Biochemist: Which surface of the target does this binder cover?

Structural biologist: A largely hydrophobic patch of helices, strands and loops, with charged residues at its edges, on the regulator of nucleoside diphosphate kinase from Planctomycetia. Every structure and binding effect here is computed, not measured.

Biochemist: The target's sequence is MVTKRQIIISKGDHERLKNLFFSGVAATFSDKPYLQSLQGELDSARILLPEEIPPDIVTMNSTIRLRQLHSKEIETYTLVFPADANIAEGKLSVLAPIGTAILGYRVGDRVEWQVPSGAIQFKIEELVFQPERDGVVV

The starting minibinder, 63 residues long, is SEEEIRKRAKELLKENPEVTEEEFEKEYREAKKRGGELGPLFAGDPELIVFIIKERKKAKAKQ

Computed backbone of the complex, before any changes:
Amino acid sequence: MVTKRQIIISKGDHERLKNLFFSGVAATFSDKPYLQSLQGELDSARILLPEEIPPDIVTMNSTIRLRQLHSKEIETYTLVFPADANIAEGKLSVLAPIGTAILGYRVGDRVEWQVPSGAIQFKIEELVFQPERDGVVV
Amino acid sequence: SEEEIRKRAKELLKENPEVTEEEFEKEYREAKKRGGELGPLFAGDPELIVFIIKERKKAKAKQ
Repeated sequence: MVTKRQIIISKGDHERLKNLFFSGVAATFSDKPYLQSLQGELDSARILLPEEIPPDIVTMNSTIRLRQLHSKEIETYTLVFPADANIAEGKLSVLAPIGTAILGYRVGDRVEWQVPSGAIQFKIEELVFQPERDGVVV
Repeated sequence: SEEEIRKRAKELLKENPEVTEEEFEKEYREAKKRGGELGPLFAGDPELIVFIIKERKKAKAKQ
């Protein structure tokens, strides 16, 4: 019923993520629905050059503030490739369930996950840093 | 189902000898600090934890 939104992703990030899935993730995680969903989103993604990326799109190596809607708590994460992931440092793997749900979405978008106690909802509250927007400056 | 997570972790560590139990436990504990149901959303399951550790090691080996 619900149509997936088309994610926006840079050409370089798209290539790296497709290679990641091809090289190992498909074999290791073939039974993980959230990763199958990300793979499908990559197949239908709007692929843009870095300079074409809108400034409110969550891209690889972006730093975001996520608001949990129930608790009102806000946490800051940088969305990274697995080799750089470190949850203690706020570096969230793109392959984690939350990471797969936010890549290529916009500030203001909501994401939802089912857990045993019910649905947990997050909002992409702020894009603190986007490499495509902020990495060219200085 | 911590029991299931621990059982799965043992299987994965046998299959992936380059990953130490200490490395896995460190990542698992950091994920667990976010509270019961939230940890898996941010860190993933045991398979993802092992995969992340392996990717770090690959990146370091390339120098």

How do they meet?

Structural biologist: A binder loop sets L41 and F42 against target I98 and nearby aromatics. The binder's third helix lays L48 and F51 on target F29 and L95, and its second helix offers R34 to target E75. Each candidate is compared with its parent, the best design so far.

Biochemist: Would L38N tighten or loosen the grip on the target?

Structural biologist: Neither, the prediction suggests, so the parent stays. Asparagine rests against target I120 as leucine does, so this loop position seems not to need a hydrophobic side chain.

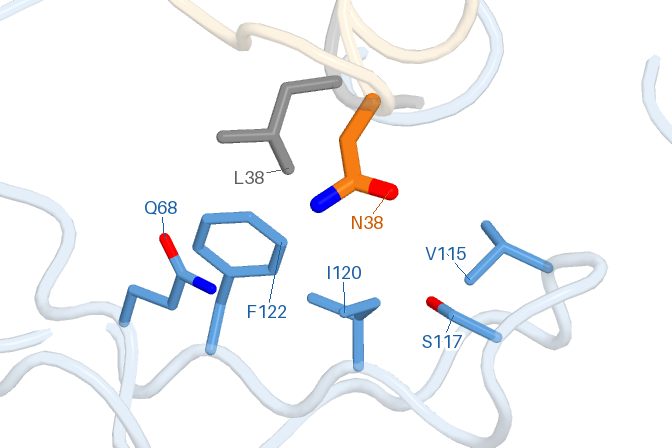
L38N near target V115, S117 and I120, with the old side chain gray, the new one orange and target residues blue. Here and below, any dashes link polar atoms that lie close in one sampled model; only those that persist from model to model count as bonds in the text.

Biochemist: Does L41I+F51M+E55W hurt or help binding?

Structural biologist: It hurts predicted binding badly. In the parent, L41 nestles against target I98, W113 and V115, F51 covers the patch around target F29, and E55 lies on target P82 and A83. The candidate cannot be placed reliably, and no single mutation can be blamed.

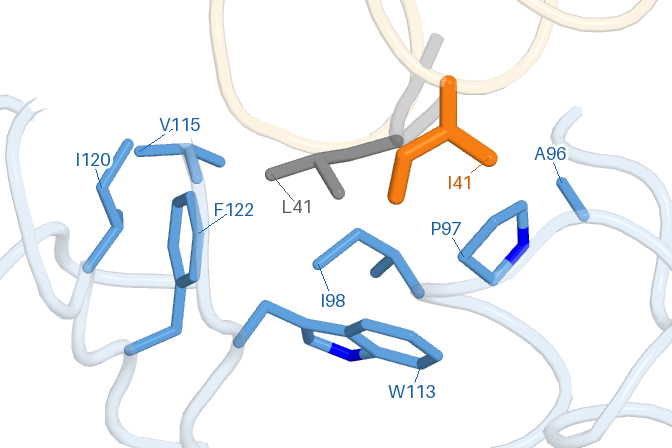
L41I laid onto the parent's pose, near target I98, W113 and V115.

Biochemist: Should I consider I52W a downgrade from the parent?

Structural biologist: Yes, a predicted downgrade. On the third helix, isoleucine touches target A85, while tryptophan also reaches P82, I87 and S93. However, binder R34 loses its salt bridge to target E75, so the bulky ring may disturb the fit elsewhere.

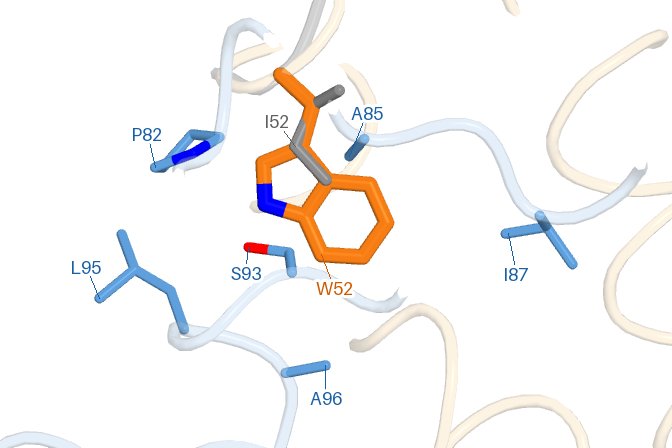
I52W beside target P82, A85, I87 and S93.

Biochemist: Does L38F+L41T+F42E weaken binding?

Structural biologist: No, modelled binding looks unaffected, and the parent is kept. Glutamate gives up most of F42's hydrophobic packing, but T41 moves onto target Y77, I87 and L92, and position 38 trades target I120 for W113, V115 and P116. Binder P40 takes over L41's backbone hydrogen bond with target I98. The loop apparently compensates by rearranging.

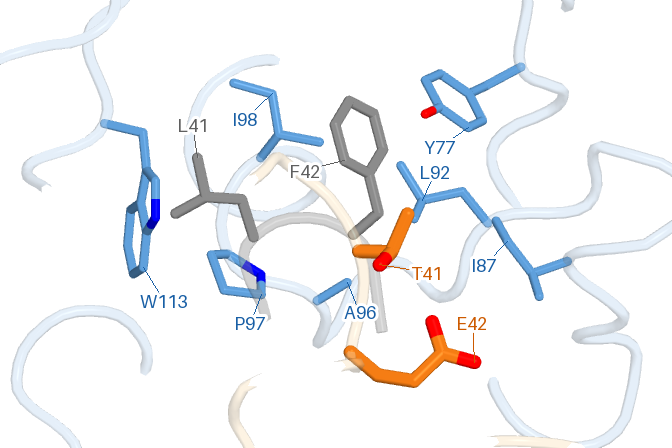
L41T and F42E near target Y77, I87, L92 and I98.

Biochemist: Is E37K+L38N+A43Y predicted to improve on the parent?

Structural biologist: No, it comes out roughly equal and is set aside. Lysine loses E37's hydrogen bonds to target S117, and N38 only grazes target I120. Tyrosine reaches target I87 and L92, whereas alanine merely brushes A96, so gains may offset losses.

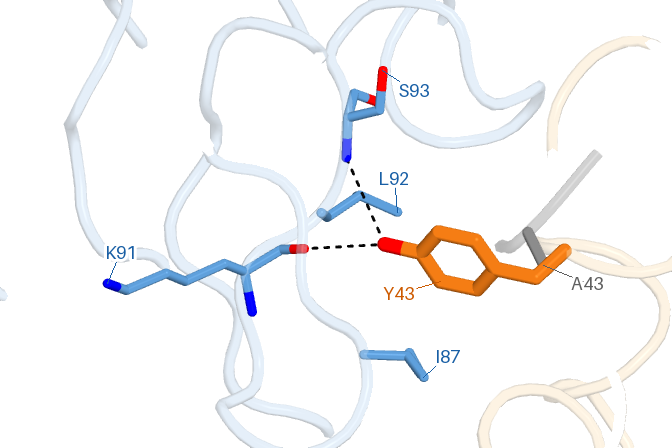
A43Y beside target I87 and L92.

Biochemist: Is I52N likely to be harmful?

Structural biologist: No, it is predicted to be beneficial, and it becomes the parent. Asparagine keeps isoleucine's contact with target A85, adds P82 and hydrogen-bonds to S93. A small amide probably suits this spot because it gives the serine a polar partner without crowding it.

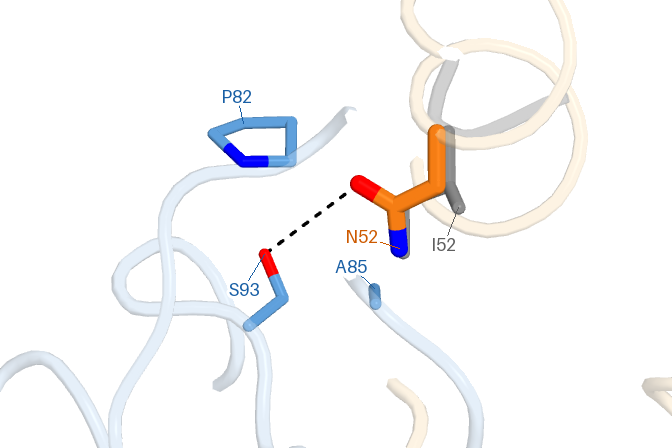
I52N among target P82, A85 and S93.

Biochemist: Would F42Y tighten or loosen the new parent's grip?

Structural biologist: Loosen it, by the prediction. Phenylalanine sits among target L66, Y77, L92, I98 and F122. Tyrosine lies against target I87 instead, and the binder shifts. That greasy pocket probably has no easy place for an added hydroxyl.

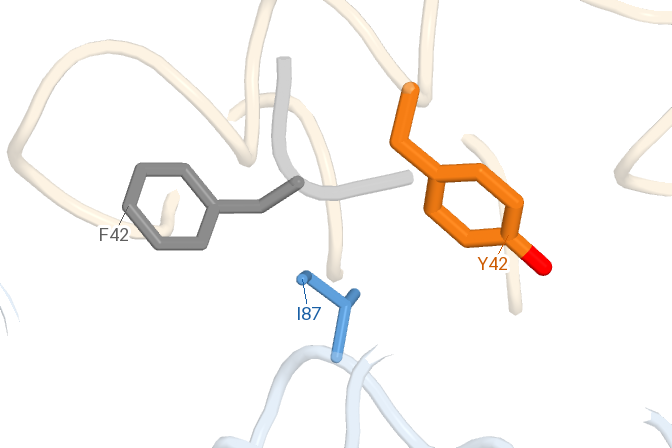
F42Y near target I87, with the parent laid onto the new pose.

Biochemist: Does E47T hurt or help?

Structural biologist: Neither, as modelled, and it is not adopted. Both side chains lean on target F29 from the third helix, so the negative charge looks dispensable.

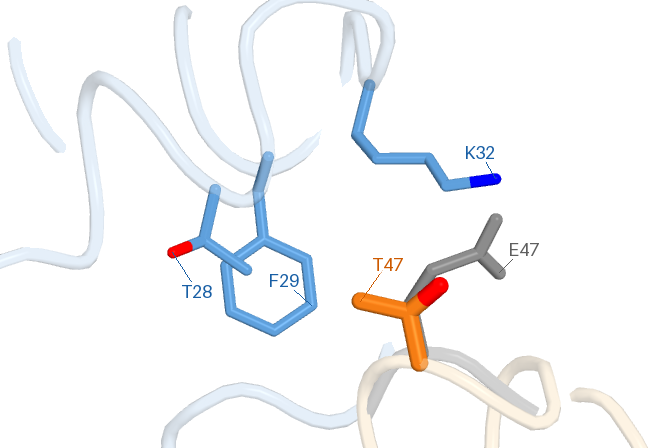
E47T near target T28, F29 and K32.

Biochemist: Is L48Y a downgrade?

Structural biologist: Yes, a large predicted downgrade. Tyrosine keeps leucine's contacts with target F29, L95 and A96, and adds hydrogen bonds to S93 and the A96 backbone. Meanwhile, binder E37 loses its hold on target V115 and S117. Accommodating the larger, more polar side chain may cost more than the new bonds repay.

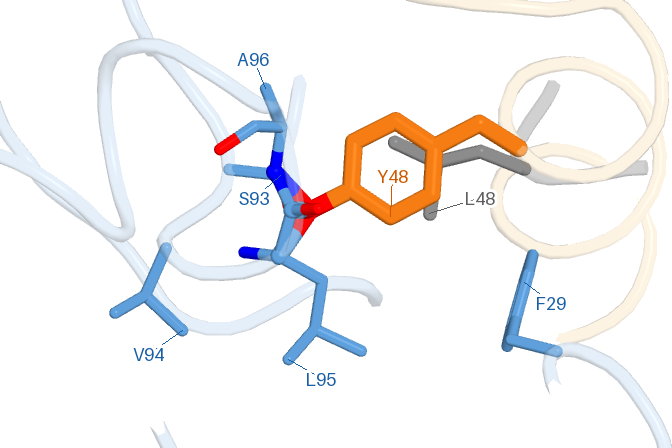
L48Y among target F29, S93, L95 and A96.

Biochemist: Does E37L weaken binding?

Structural biologist: Yes, it is expected to. This loop glutamate hydrogen-bonds to the side chain and backbone of target S117. Leucine's side chain cannot, and settles on target I120, while binder R34 loses its salt bridge. Losing those polar anchors may explain the decline.

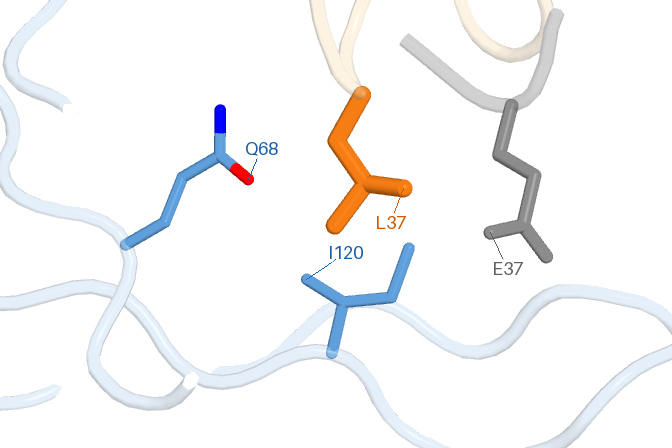
E37L near target Q68 and I120, with the parent laid onto the new pose.

Biochemist: Is E47Y predicted to be an improvement?

Structural biologist: No, a step backward. Tyrosine touches target F29 just as glutamate does, so the local contacts don't explain it. Farther off, binder E37 and A43 lose contact with target V115 and I87, respectively.

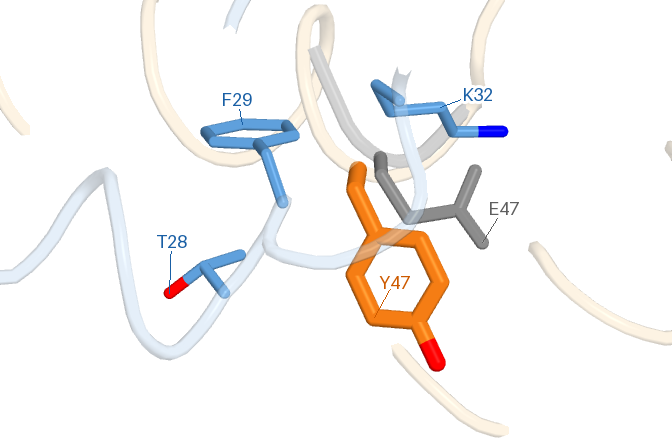
E47Y beside target T28, F29 and K32.

Biochemist: Is N52Y likely to harm binding?

Structural biologist: Yes, harm is predicted. The ring still meets target P82, A85 and S93, but the hydrogen bond to S93 disappears, and binder L48 and F51 lose some packing. As with tryptophan, an aromatic seems too large here.

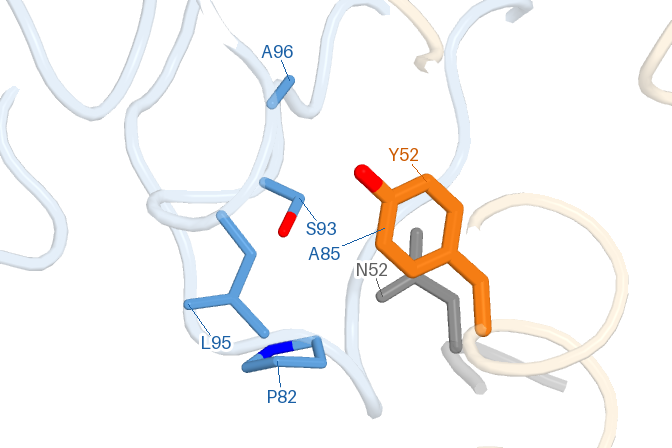
N52Y near target P82, A85 and S93.

Biochemist: Would E47D tighten or loosen the grip?

Structural biologist: Loosen it, in the prediction. Aspartate keeps the contact with target F29 and forms a salt bridge with K32 that this parent's glutamate lacks. Binder E30 and E37 lose contacts elsewhere, but nothing local explains the drop.

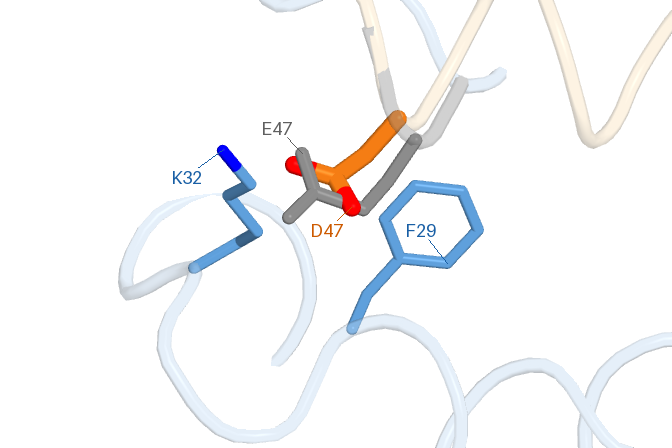
E47D beside target F29 and K32.

Biochemist: Tell me whether D45E hurts or helps.

Structural biologist: It hurts computed binding. Either acid pairs with target K32, and glutamate also rests against it. Its extra length may nudge the binder's loop, where E37 and A43 lose contacts.

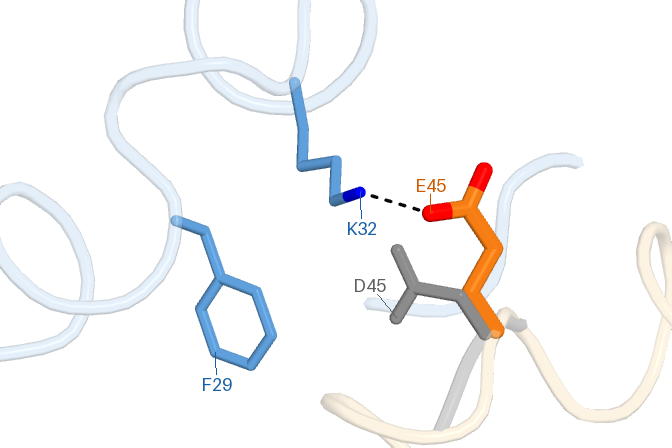
D45E near target F29 and K32.

Biochemist: Should R56N count as a downgrade?

Structural biologist: No, essentially a lateral move in predicted binding, so the parent stands. Both residues touch target A83 from the third helix, and the hydrogen bond moves from the backbone of target A85 to that of A83. One polar contact appears to replace the other.

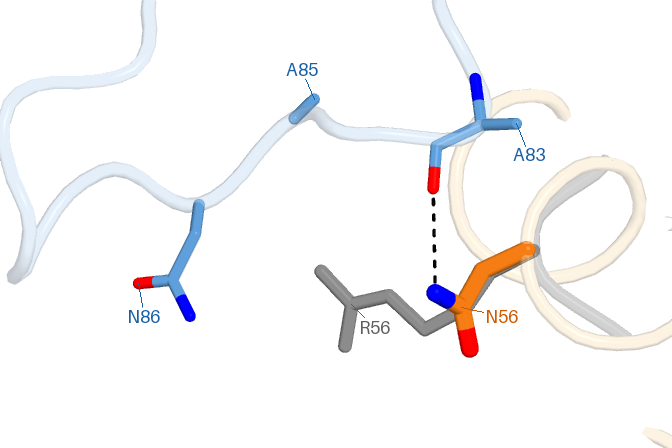
R56N beside target A83, A85 and N86.

Biochemist: Does E55Y weaken binding?

Structural biologist: Yes, severely, according to the prediction. Glutamate lies against target P82 and A83, but with tyrosine no reliable arrangement emerges. The candidate with tryptophan here fares similarly, which suggests that large rings fit poorly.

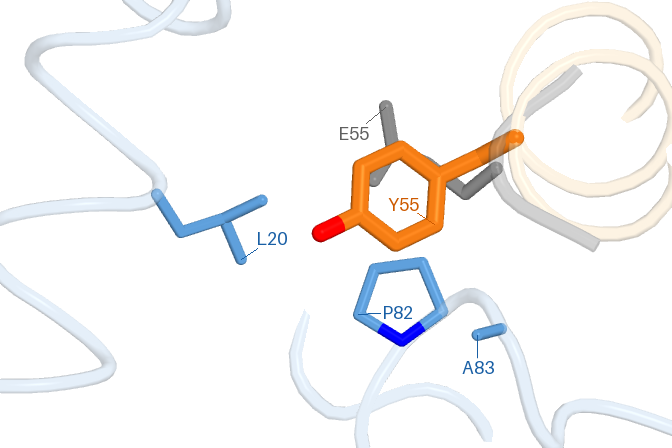
E55Y near target L20, P82 and A83.

Biochemist: Is L38N+P40E+R56K predicted to improve on the parent?

Structural biologist: Yes, an improvement, and all three are carried forward. N38 adds target V115 to leucine's contact with I120. E40, like proline, only skims target P97, and K56 preserves arginine's contacts with target A83 and A85. Binder E37 and F42 lose some contacts. These changes don't clearly explain the gain, and no one mutation can take credit.

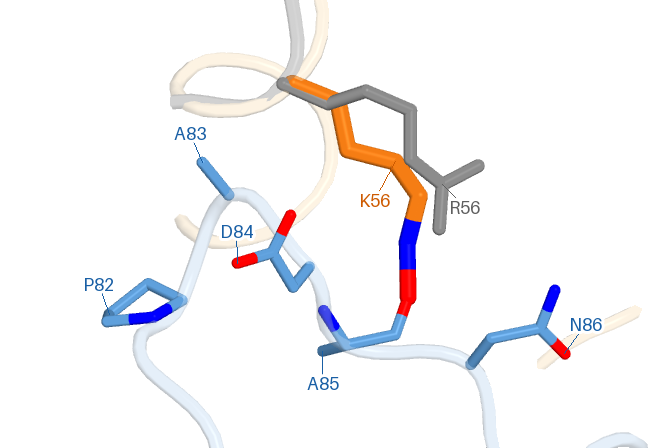
R56K beside target A83, D84 and A85.

Biochemist: Is E27Y+E30L+N52F likely to be harmful?

Structural biologist: Yes, very harmful to predicted binding. On the second helix, Y27 replaces a hydrogen bond to the backbone of target I87 with packing, while L30 keeps glutamate's contacts with target I87 and A88. F52 loses the hydrogen bond to target S93, and binder L48 leaves target L95 and A96. That echoes the other rings at 52, though the three effects cannot be separated.

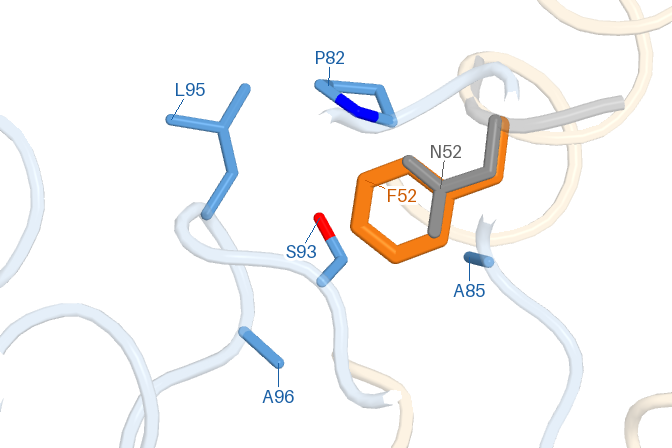
N52F among target P82, S93 and L95.

Biochemist: Would A43G tighten or loosen the grip?

Structural biologist: Tighten it, as modelled, so it is kept. Alanine and glycine both make only glancing contact with target I87 and A96. Binder K56 gains a hydrogen bond to the backbone of target A83, while binder N38 leaves target I120. Glycine may let the loop settle more comfortably, though the contacts don't establish that.

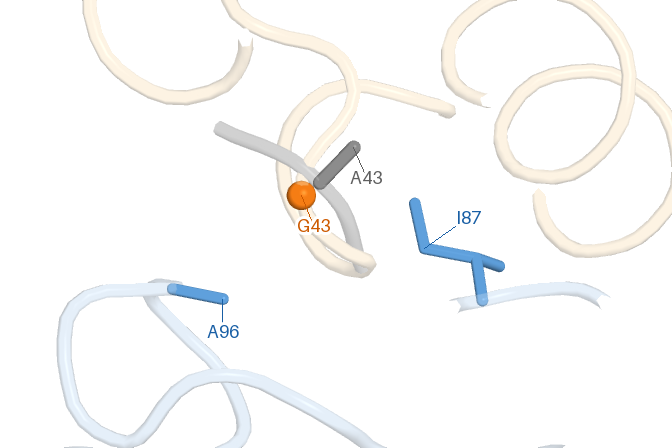
A43G near target I87 and A96.

Biochemist: Which design comes out best overall?

Structural biologist: The one carrying L38N+P40E+A43G+I52N+R56K, which has a confidently modelled interface and is predicted to bind far better than the start.

Its sequence is SEEEIRKRAKELLKENPEVTEEEFEKEYREAKKRGGENGELFGGDPELIVFNIKEKKKAKAKQ

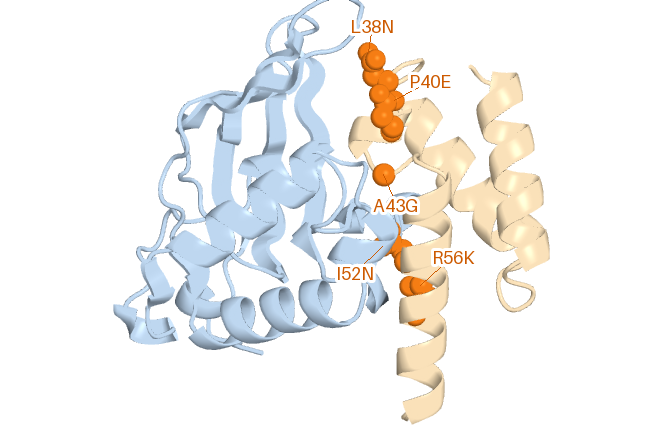
The final complex, with the target pale blue, the binder pale orange and side chains that differ from the start as orange spheres.

Biochemist: So what does this target want from a binder?

Structural biologist: The predictions favor two hydrophobic anchors. In the loop, binder L41 and F42 cover target Y77, I98, W113 and F122, with a backbone hydrogen bond to I98, although a rearranged loop can do about as well. On the third helix, binder L48 and F51 cover target F29 and L95. Beside them, position 52 does best with a small polar side chain, asparagine, bonded to target S93.

Around the edge, the favored design pairs binder R34 with target E75 and binder D45 with target K32, and has a polar residue at 56 reaching the target's backbone. Glycine is preferred to alanine at binder position 43, while 38 is tolerant.

The predictions disfavor aromatic rings at binder positions 47, 48, 52 and 55, tyrosine at 42, leucine at 37, and changing the length of the acid at 45 or 47. Extra local contacts are no assurance of better predicted binding when the rest of the interface loses its fit.